# Shaping a nanobody against a dinoflagellate protein-tyrosine-phosphatase

This site on a protein-tyrosine-phosphatase from Dinophyceae posed a mixed chemical problem. A binder had to cover hydrophobic helix surfaces, satisfy the backbone of an exposed strand and accommodate nearby charges of both signs. The binder was a 122-residue nanobody, numbered here sequentially rather than by an antibody scheme. All structures and binding outcomes below came from computation, not experiment.

Target: MLSWCKRACFEDDGVHYLRVPVRDEQGADLLTHLGDAVDFIDSALAAGGVVLVHCKHGQSRSASVVAAWLMKANGWNPQQSLAHLKHCRPRVSPNCGFLRQLELFYESLS

Starting nanobody: QVQLQESGGGSVQPGGSLTLSCAASGYTDGILMYGWFRQAPGKENEGVAAIYARTGRATYADSVKGRFTISRDNAKDTVYLRMNSLKPEDTAIYYCASYFLDISGFLFYGYWGQGTQVTVSS

In silico complex, binder last:
């Protein structure tokens, strides 16, 4: 799930959400959601917001979304993006199906 | 840990041009993206343009596309907004932003400058 709000004020009741309803399973379809998730992050940042990307354990689904954003923003391949995340968050471990889907997303960015 | 200083604002007649500058200092190595926002009197902040720090890919709001150009000088940690064909509706305080990712929490967040006024009137 992704959420963002405008930069802090005490009256901020306008949290915007994007649910990515994908189980952490090898056969689950994450790829069709990655474009929307990356665009959600970019749109929220362009609006001056703070964006939180999370899932239950922070190991597979949310890590895959953040890696996809880094591929677009930095021009990194999936391995470079995931290595960067693992350096600070060693439990990052997208499932094998998500790894394949990240490769497909990367190919679509070129 | 990052300070942003905007400059280059001012008054200009409709159809005129201005270039805004944003100098970043402090921990600039971690910046992933820069952006420009504006806030007109009585309105919410509007994103104007953004640029990825590493690839240089830029995006624009529809209202400024074709008239504004965001660019970055890698050597100077400076971001520019070239504004051409200015209209009265472009009148606003323009803010520079820089964006980071906190990997421990998967949190994207930013630092903003104090803003520079752009006024377009006859």
């Amino acid at each position: 799930m992704l959420s963002w709000c405008k930069r802090a004020c005490f009256e901020d009741d306008g949290v915007h959400y994007l649910r990515v309803p994908v189980r952490d399973e090898q056969g689950a379809d994450l790829l069709t959601h990655l474009g929307d998730a990356v665009d959600f992050i970019d749109s929220a940042l362009a609006a001056g917001g703070v964006v939180l990307v999370h899932c239950k354990h922070g190991q597979s689904r949310s890590a895959s979304v953040v890696a996809a954003w880094l591929m677009k923003a930095n021009g990194w391949n999936p391995q470079q993006s995931l290595a960067h995340l693992k350096h600070c968050r060693p439990r990052v471990s997208p499932n094998c199906g998500f790894l394949r889907q990240l490769e497909l997303f990367y190919e679509s960015l070129s | 840990q990052v300070q942003l200083q905007e400059s280059g604002g001012g008054s200009v007649q409709p159809g005129g041009s201005l270039t805004l500058s944003c100098a970043a200092s402090g921990y600039t190595d971690g910046i992933l993206m820069y952006g420009w926002f504006r806030q007109a009197p009585g309105k919410e902040n509007e994103g104007v343009a953004a640029i990825y720090a590493r690839t240089g890919r830029a995006t624009y709001a529809d209202s400024v596309k074709g008239r504004f150009t965001i660019s970055r000088d890698n050597a100077k940690d400076t971001v520019y907004l070239r504004m051409n064909s200015l209209k009265p509706e472009d009148t606003a305080i323009y803010y520079c932003a820089s964006y980071f990712l906190d990997i421990s929490g998967f949190l994207f967040y930013g630092y903003w400058g104090q803003g520079t006024q752009v006024t377009v009137s006859s």

In the starting model, CDR3 lay along the target's V50–V53 strand and reached across neighbouring helices, while CDR2 sat by the target's D42, A73 and N74. Each variant was compared with the baseline, meaning the best design up to that point. Substitutions always refer to the nanobody.

## F106Y

F106Y yielded a binder predicted to grip the target more firmly than the starting design. This CDR3 residue paired its backbone with the target's V53 and set its ring among S62, A63, V66, L85 and R89. Tyrosine kept all of that and added a hydrogen bond to the backbone of G58. The pocket apparently suited an aromatic ring with a polar tip. This variant became the baseline.

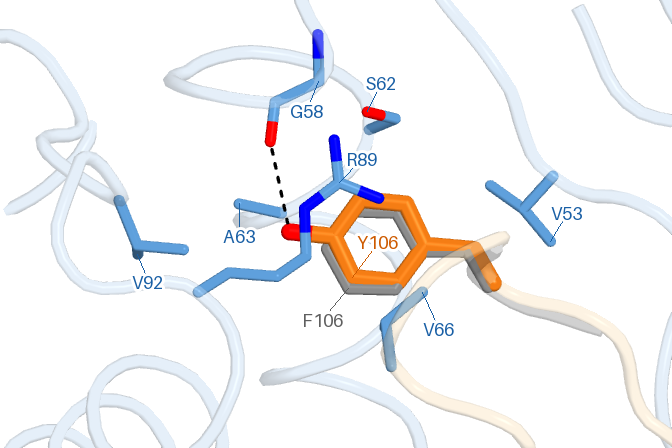
F106Y beside the target's V53, G58, S62 and R89, with the old side chain gray, the new one orange and target residues blue. Each close-up shows one of several predicted models, with close polar atoms joined by dashes; the text follows the consensus of the predictions, so the two can differ.

## Y99I, I103Y and L107R

When these three CDR3 substitutions were introduced, the predicted complex was far weaker. I99 still touched the target's L45 but could not make tyrosine's hydrogen bond to its backbone. Y103 gained a hydrogen bond to the target's H84 while losing side-chain packing against R89, and R107 kept the target's V50 but lost L52. Lost packing may have outweighed the new bond, though no single substitution could be blamed.

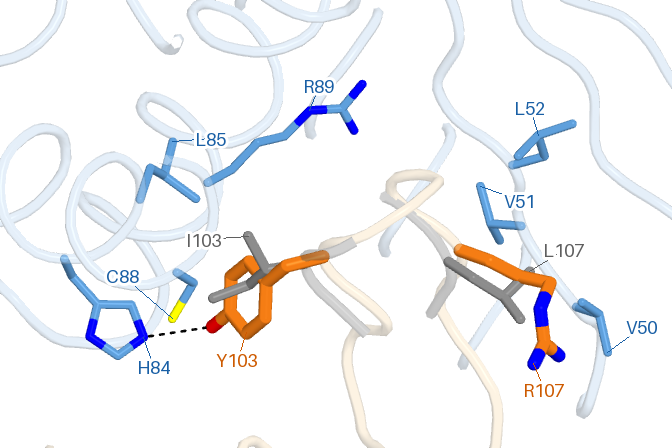
I103Y and L107R with the target's V50, L52, H84 and R89.

## R57K, L101R and L107H

Introducing this trio lowered predicted binding sharply. In CDR2, R57 had only grazed the target's K72, and lysine made no lasting contact. R101 traded leucine's packing on the target's V66 for a hydrogen bond to H84, while H107 merely brushed the strand. The nanobody's I103 also came away from the target's L85 and C88. Replacing two leucines with polar residues plausibly stripped too much hydrophobic cover.

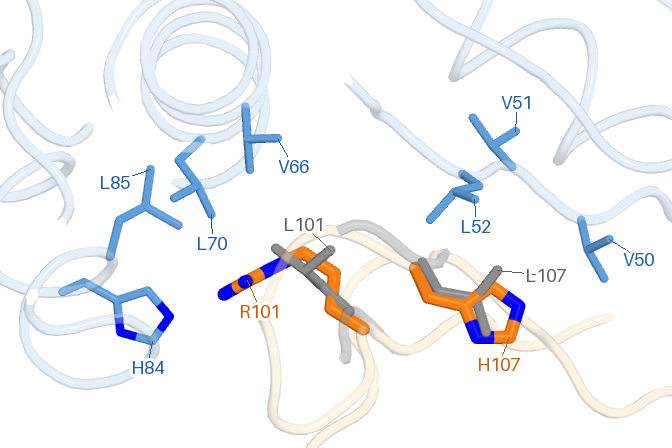
L101R and L107H near the target's V50, L52, V66 and H84.

## I103V

With I103V in place, predicted binding was weaker than for the baseline. Valine, one carbon smaller, still rested on the target's L85, C88 and R89, but the backbone hydrogen bond to R89 disappeared. Small contacts shifted in both directions elsewhere, so that bond was only a possible explanation.

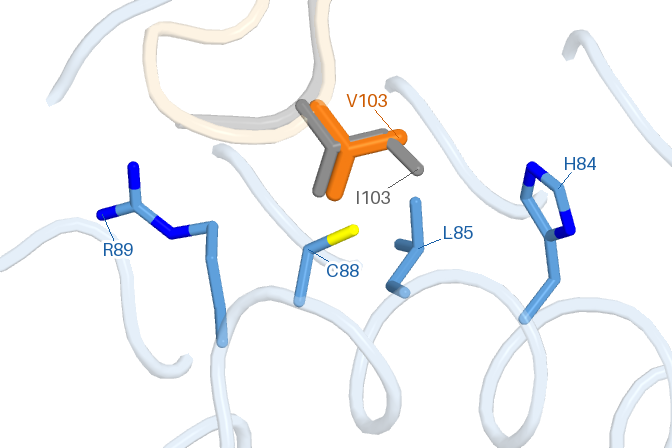
I103V beside the target's H84, L85, C88 and R89.

## L32Y and Y106W

L32Y with Y106W yielded a binder expected to hold the target less firmly. In CDR1, Y32 kept the target's W69 and added L70 and a hydrogen bond to H84. W106 preserved tyrosine's contacts, including the G58 bond, and reached the target's V92. These gains did not explain the decline. The extra bulk may have shifted the fit, since the nanobody's F37 lost the target's A46 and its T55 lost a hydrogen bond to the A73 backbone.

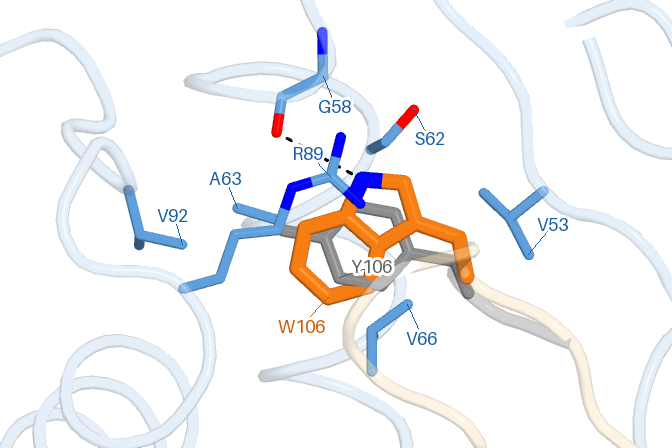
Y106W among the target's V53, G58, V66, R89 and V92.

## L107R

When L107R was introduced alone, the predicted complex was about as tight as before. Arginine gave up the target's L52 but still lay against V50, presumably using its aliphatic stem while its charge faced water. This substitution alone therefore did not account for the earlier collapse with Y99I and I103Y. The baseline stayed unchanged.

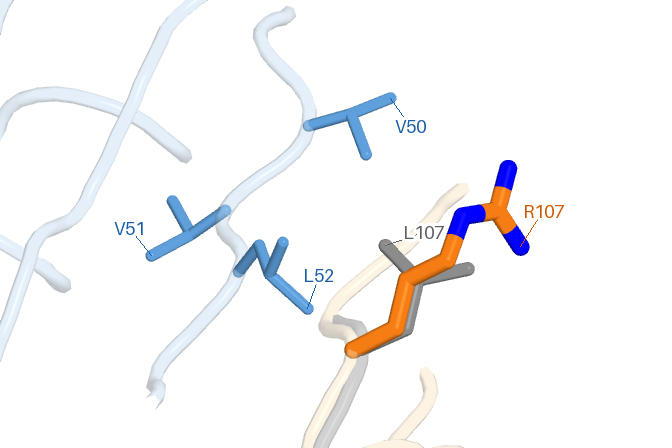
L107R against the target's V50, V51 and L52.

## T55I, I103V and L107R

Introducing these three together raised predicted binding. In CDR2, I55 exchanged threonine's hydrogen bond to the target's A73 backbone for packing on A73, and kept N74. V103 and R107 made the same contacts as they had separately. Elsewhere, L101 reached the target's L70 and Y106 bonded to R89, though both contacts had also appeared with I103V alone.

Since I103V had hurt and L107R had been neutral, the gain could have come from T55I or from the combination; T55I was never tested alone. All three entered the baseline.

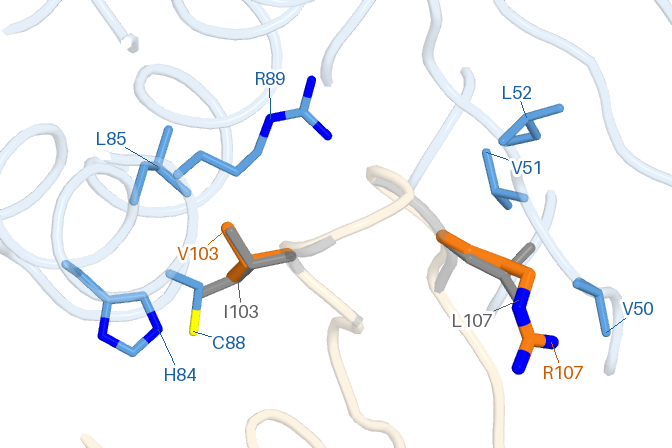
I103V and L107R with the target's V50, L52, L85, C88 and R89.

## Y106R

With Y106R in place, modelled binding was far weaker than for the baseline. Backbone pairing with the target's V53 survived, but the ring's packing and the hydrogen bonds to G58 and R89 vanished. Arginine instead put a positive charge beside the target's R89. The nanobody's L101 and V103 lost helix contacts too, suggesting that the ring had helped seat the rest of CDR3.

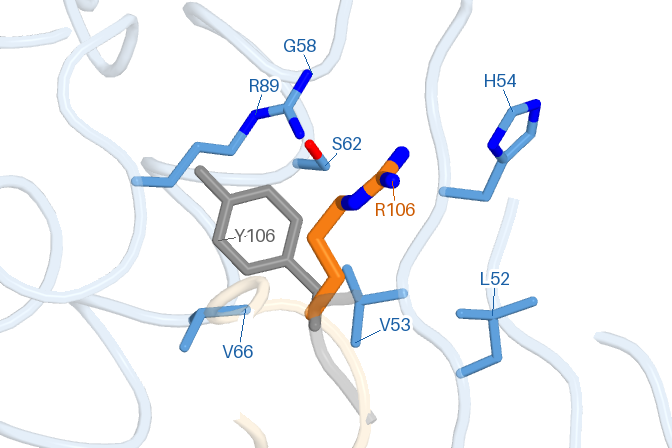
Y106R near the target's V53, G58, V66 and R89.

## L32A and R54Y

This pair yielded a binder with a looser predicted grip. A32 still touched the target's W69, though with a much smaller side chain. In CDR2, Y54 packed against the target's N74 and W76 but lost arginine's hydrogen bond to the N74 backbone. Either the reduced cover or the missing bond could have been responsible.

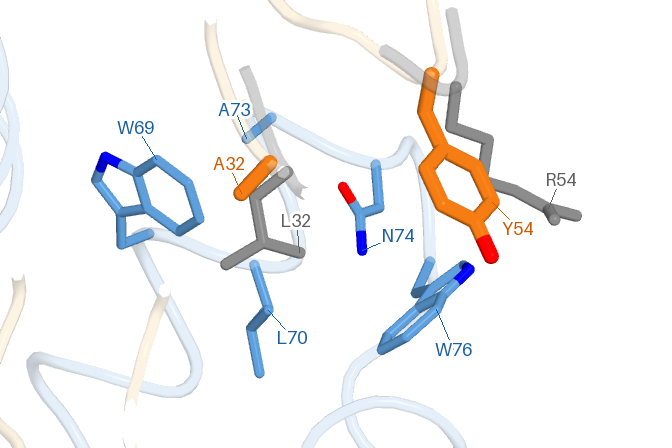
L32A and R54Y beside the target's W69, N74 and W76.

## Y52R and R57Q

When Y52R and R57Q were introduced, the computed complex was weaker. The nanobody's Y52, in CDR2, had hydrogen-bonded to the target's D42 and packed against D42, K72 and A73. Arginine formed a salt bridge with D42 but kept only the A73 packing and brought its charge close to K72. Q57 removed another like-charge approach to K72 without making a steady contact. A salt bridge seemed a poor trade for the ring with a lysine next door.

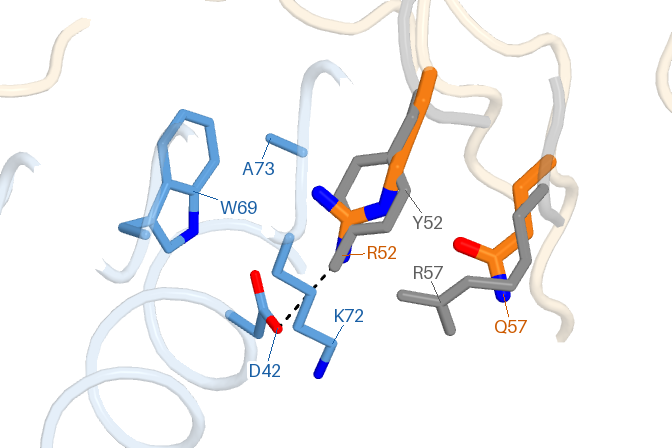
Y52R and R57Q around the target's D42, K72 and A73.

## Y52I, R54S and R107W

Introducing these substitutions lowered predicted binding drastically, and the complex could not be modelled with confidence. They removed the side chains that had engaged the target's D42 and N74 and put a bulky ring at the position facing V50. Without a reliable structure, the new contacts could not be interpreted.

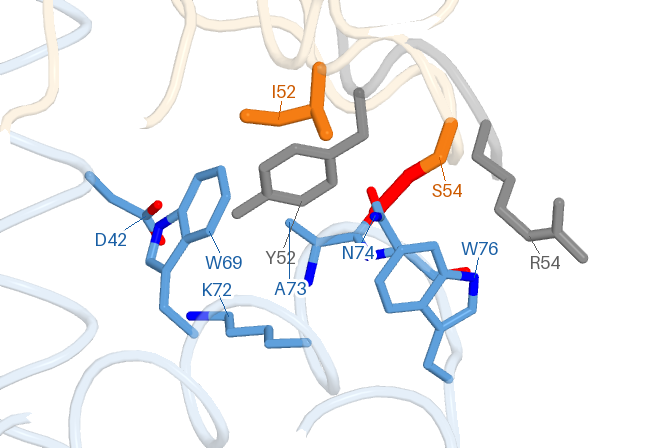
Y52I and R54S with the target's D42, K72, A73 and N74.

## Y52H

With Y52H in place, predicted binding was far weaker than for the baseline. Histidine kept the packing on the target's K72 and A73 but lost all contact with D42. Although it can donate a hydrogen bond, it was probably too short to reach the carboxylate.

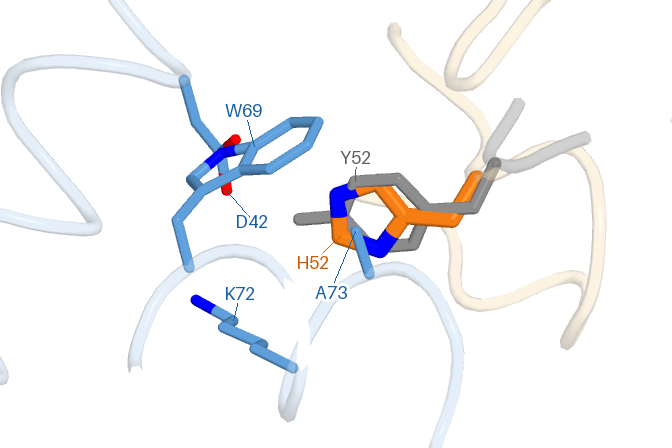
Y52H beside the target's D42, W69, K72 and A73.

## I55R and Y99F

I55R with Y99F yielded a binder predicted to grip more firmly. R55 kept the packing on the target's A73 and N74 and added a hydrogen bond to the K72 backbone. Carbonyls at a helix end often lack partners, which could suit arginine. F99 gave up the hydrogen bond to the target's L45 backbone but still packed on L45 and gained G48. Their separate contributions were unresolved, and both joined the baseline.

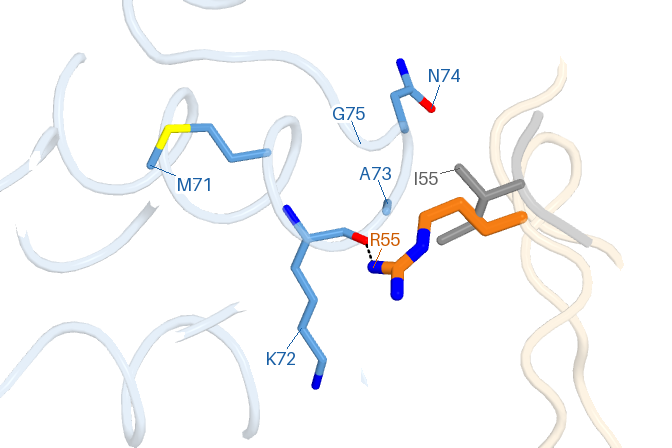
I55R next to the target's K72, A73 and N74.

## Y52G and F99Q

When Y52G and F99Q were introduced, the modelled complex was much weaker. Glycine lost the target's D42 and K72 and only skimmed A73 and N74. Q99 kept the target's L45 but lost G48, and the nanobody's M33 and F37 also shed contacts along L45–G48. Removing two rings probably left this whole region poorly filled.

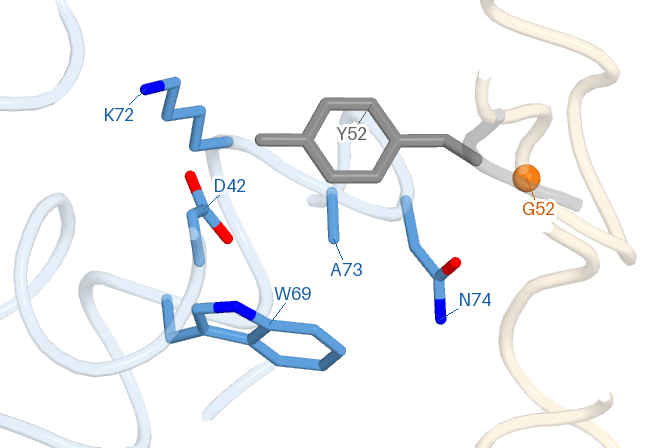
Y52G near the target's D42, K72, A73 and N74.

## S104D and Y106R

Introducing these CDR3 substitutions lowered predicted binding. Aspartate might have paired with the target's R89, but it made only glancing contact and lost serine's backbone hydrogen bond to that residue. R106 again gave up most of the pocket and sat close to R89's like charge. The drop was smaller than for Y106R alone, but the baselines differed, so this did not establish a partial rescue.

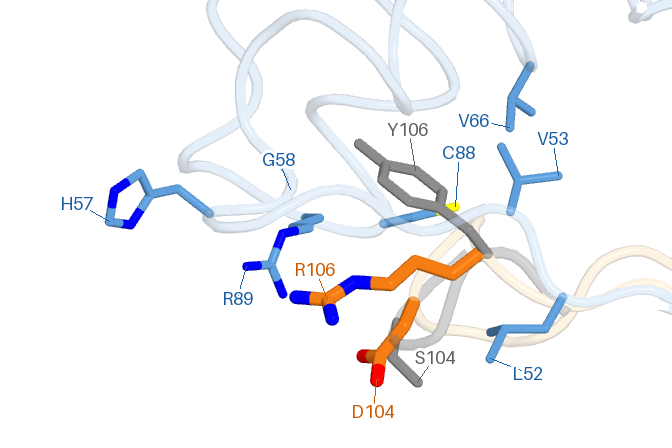
S104D and Y106R with the target's V53, G58, C88 and R89.

## Y52W

With Y52W in place, expected binding was far weaker than for the baseline. Like histidine, tryptophan packed on the target's K72 and A73 and lost D42. A larger ring did not help, suggesting that the placement of tyrosine's hydroxyl mattered more than aromatic area.

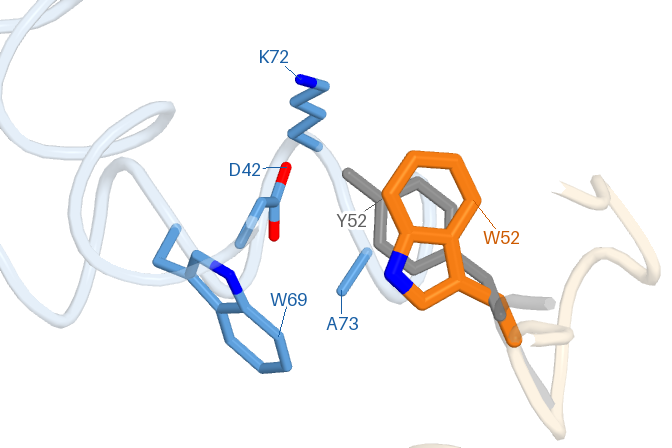
Y52W beside the target's D42, W69, K72 and A73.

## The resulting design and the target's preferences

The best design was the baseline established by I55R and Y99F. Relative to the start it carried T55R, Y99F, I103V, F106Y and L107R, and its predicted binding was far stronger, with a confidently modelled interface.

Final nanobody: QVQLQESGGGSVQPGGSLTLSCAASGYTDGILMYGWFRQAPGKENEGVAAIYARRGRATYADSVKGRFTISRDNAKDTVYLRMNSLKPEDTAIYYCASFFLDVSGYRFYGYWGQGTQVTVSS

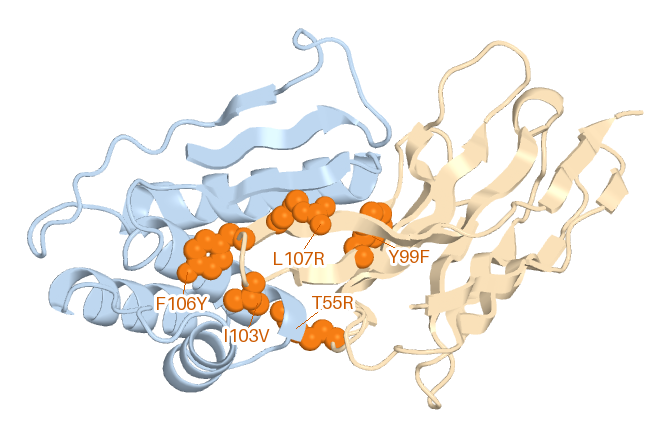
The whole final complex, with the target pale blue, the nanobody pale orange and side chains that differ from the start as orange spheres.

The predictions favored two tyrosine anchors on the nanobody. Y106 filled the pocket around the target's S62, V66 and L85 while bonding to G58 and R89. Y52 reached the target's D42 while packing on K72 and A73, and every variant that replaced it fared worse.

Around these anchors, the models favored hydrophobic cover: L32 on the target's W69, an aromatic at 99 on L45, L101 on V66 and L70, and a branched aliphatic at 103 on L85 and C88. The nanobody's F108, never varied, packed into the same face and shared the backbone pairing along the target's strand with Y106. Arginine fitted at the apparent margins, tolerated at 107 and part of a favorable pair at 55.

The predictions argued against putting arginine at 52 or 106, beside the target's K72 and R89, against losing the D42 interaction, and against giving up hydrophobic packing for an isolated polar contact.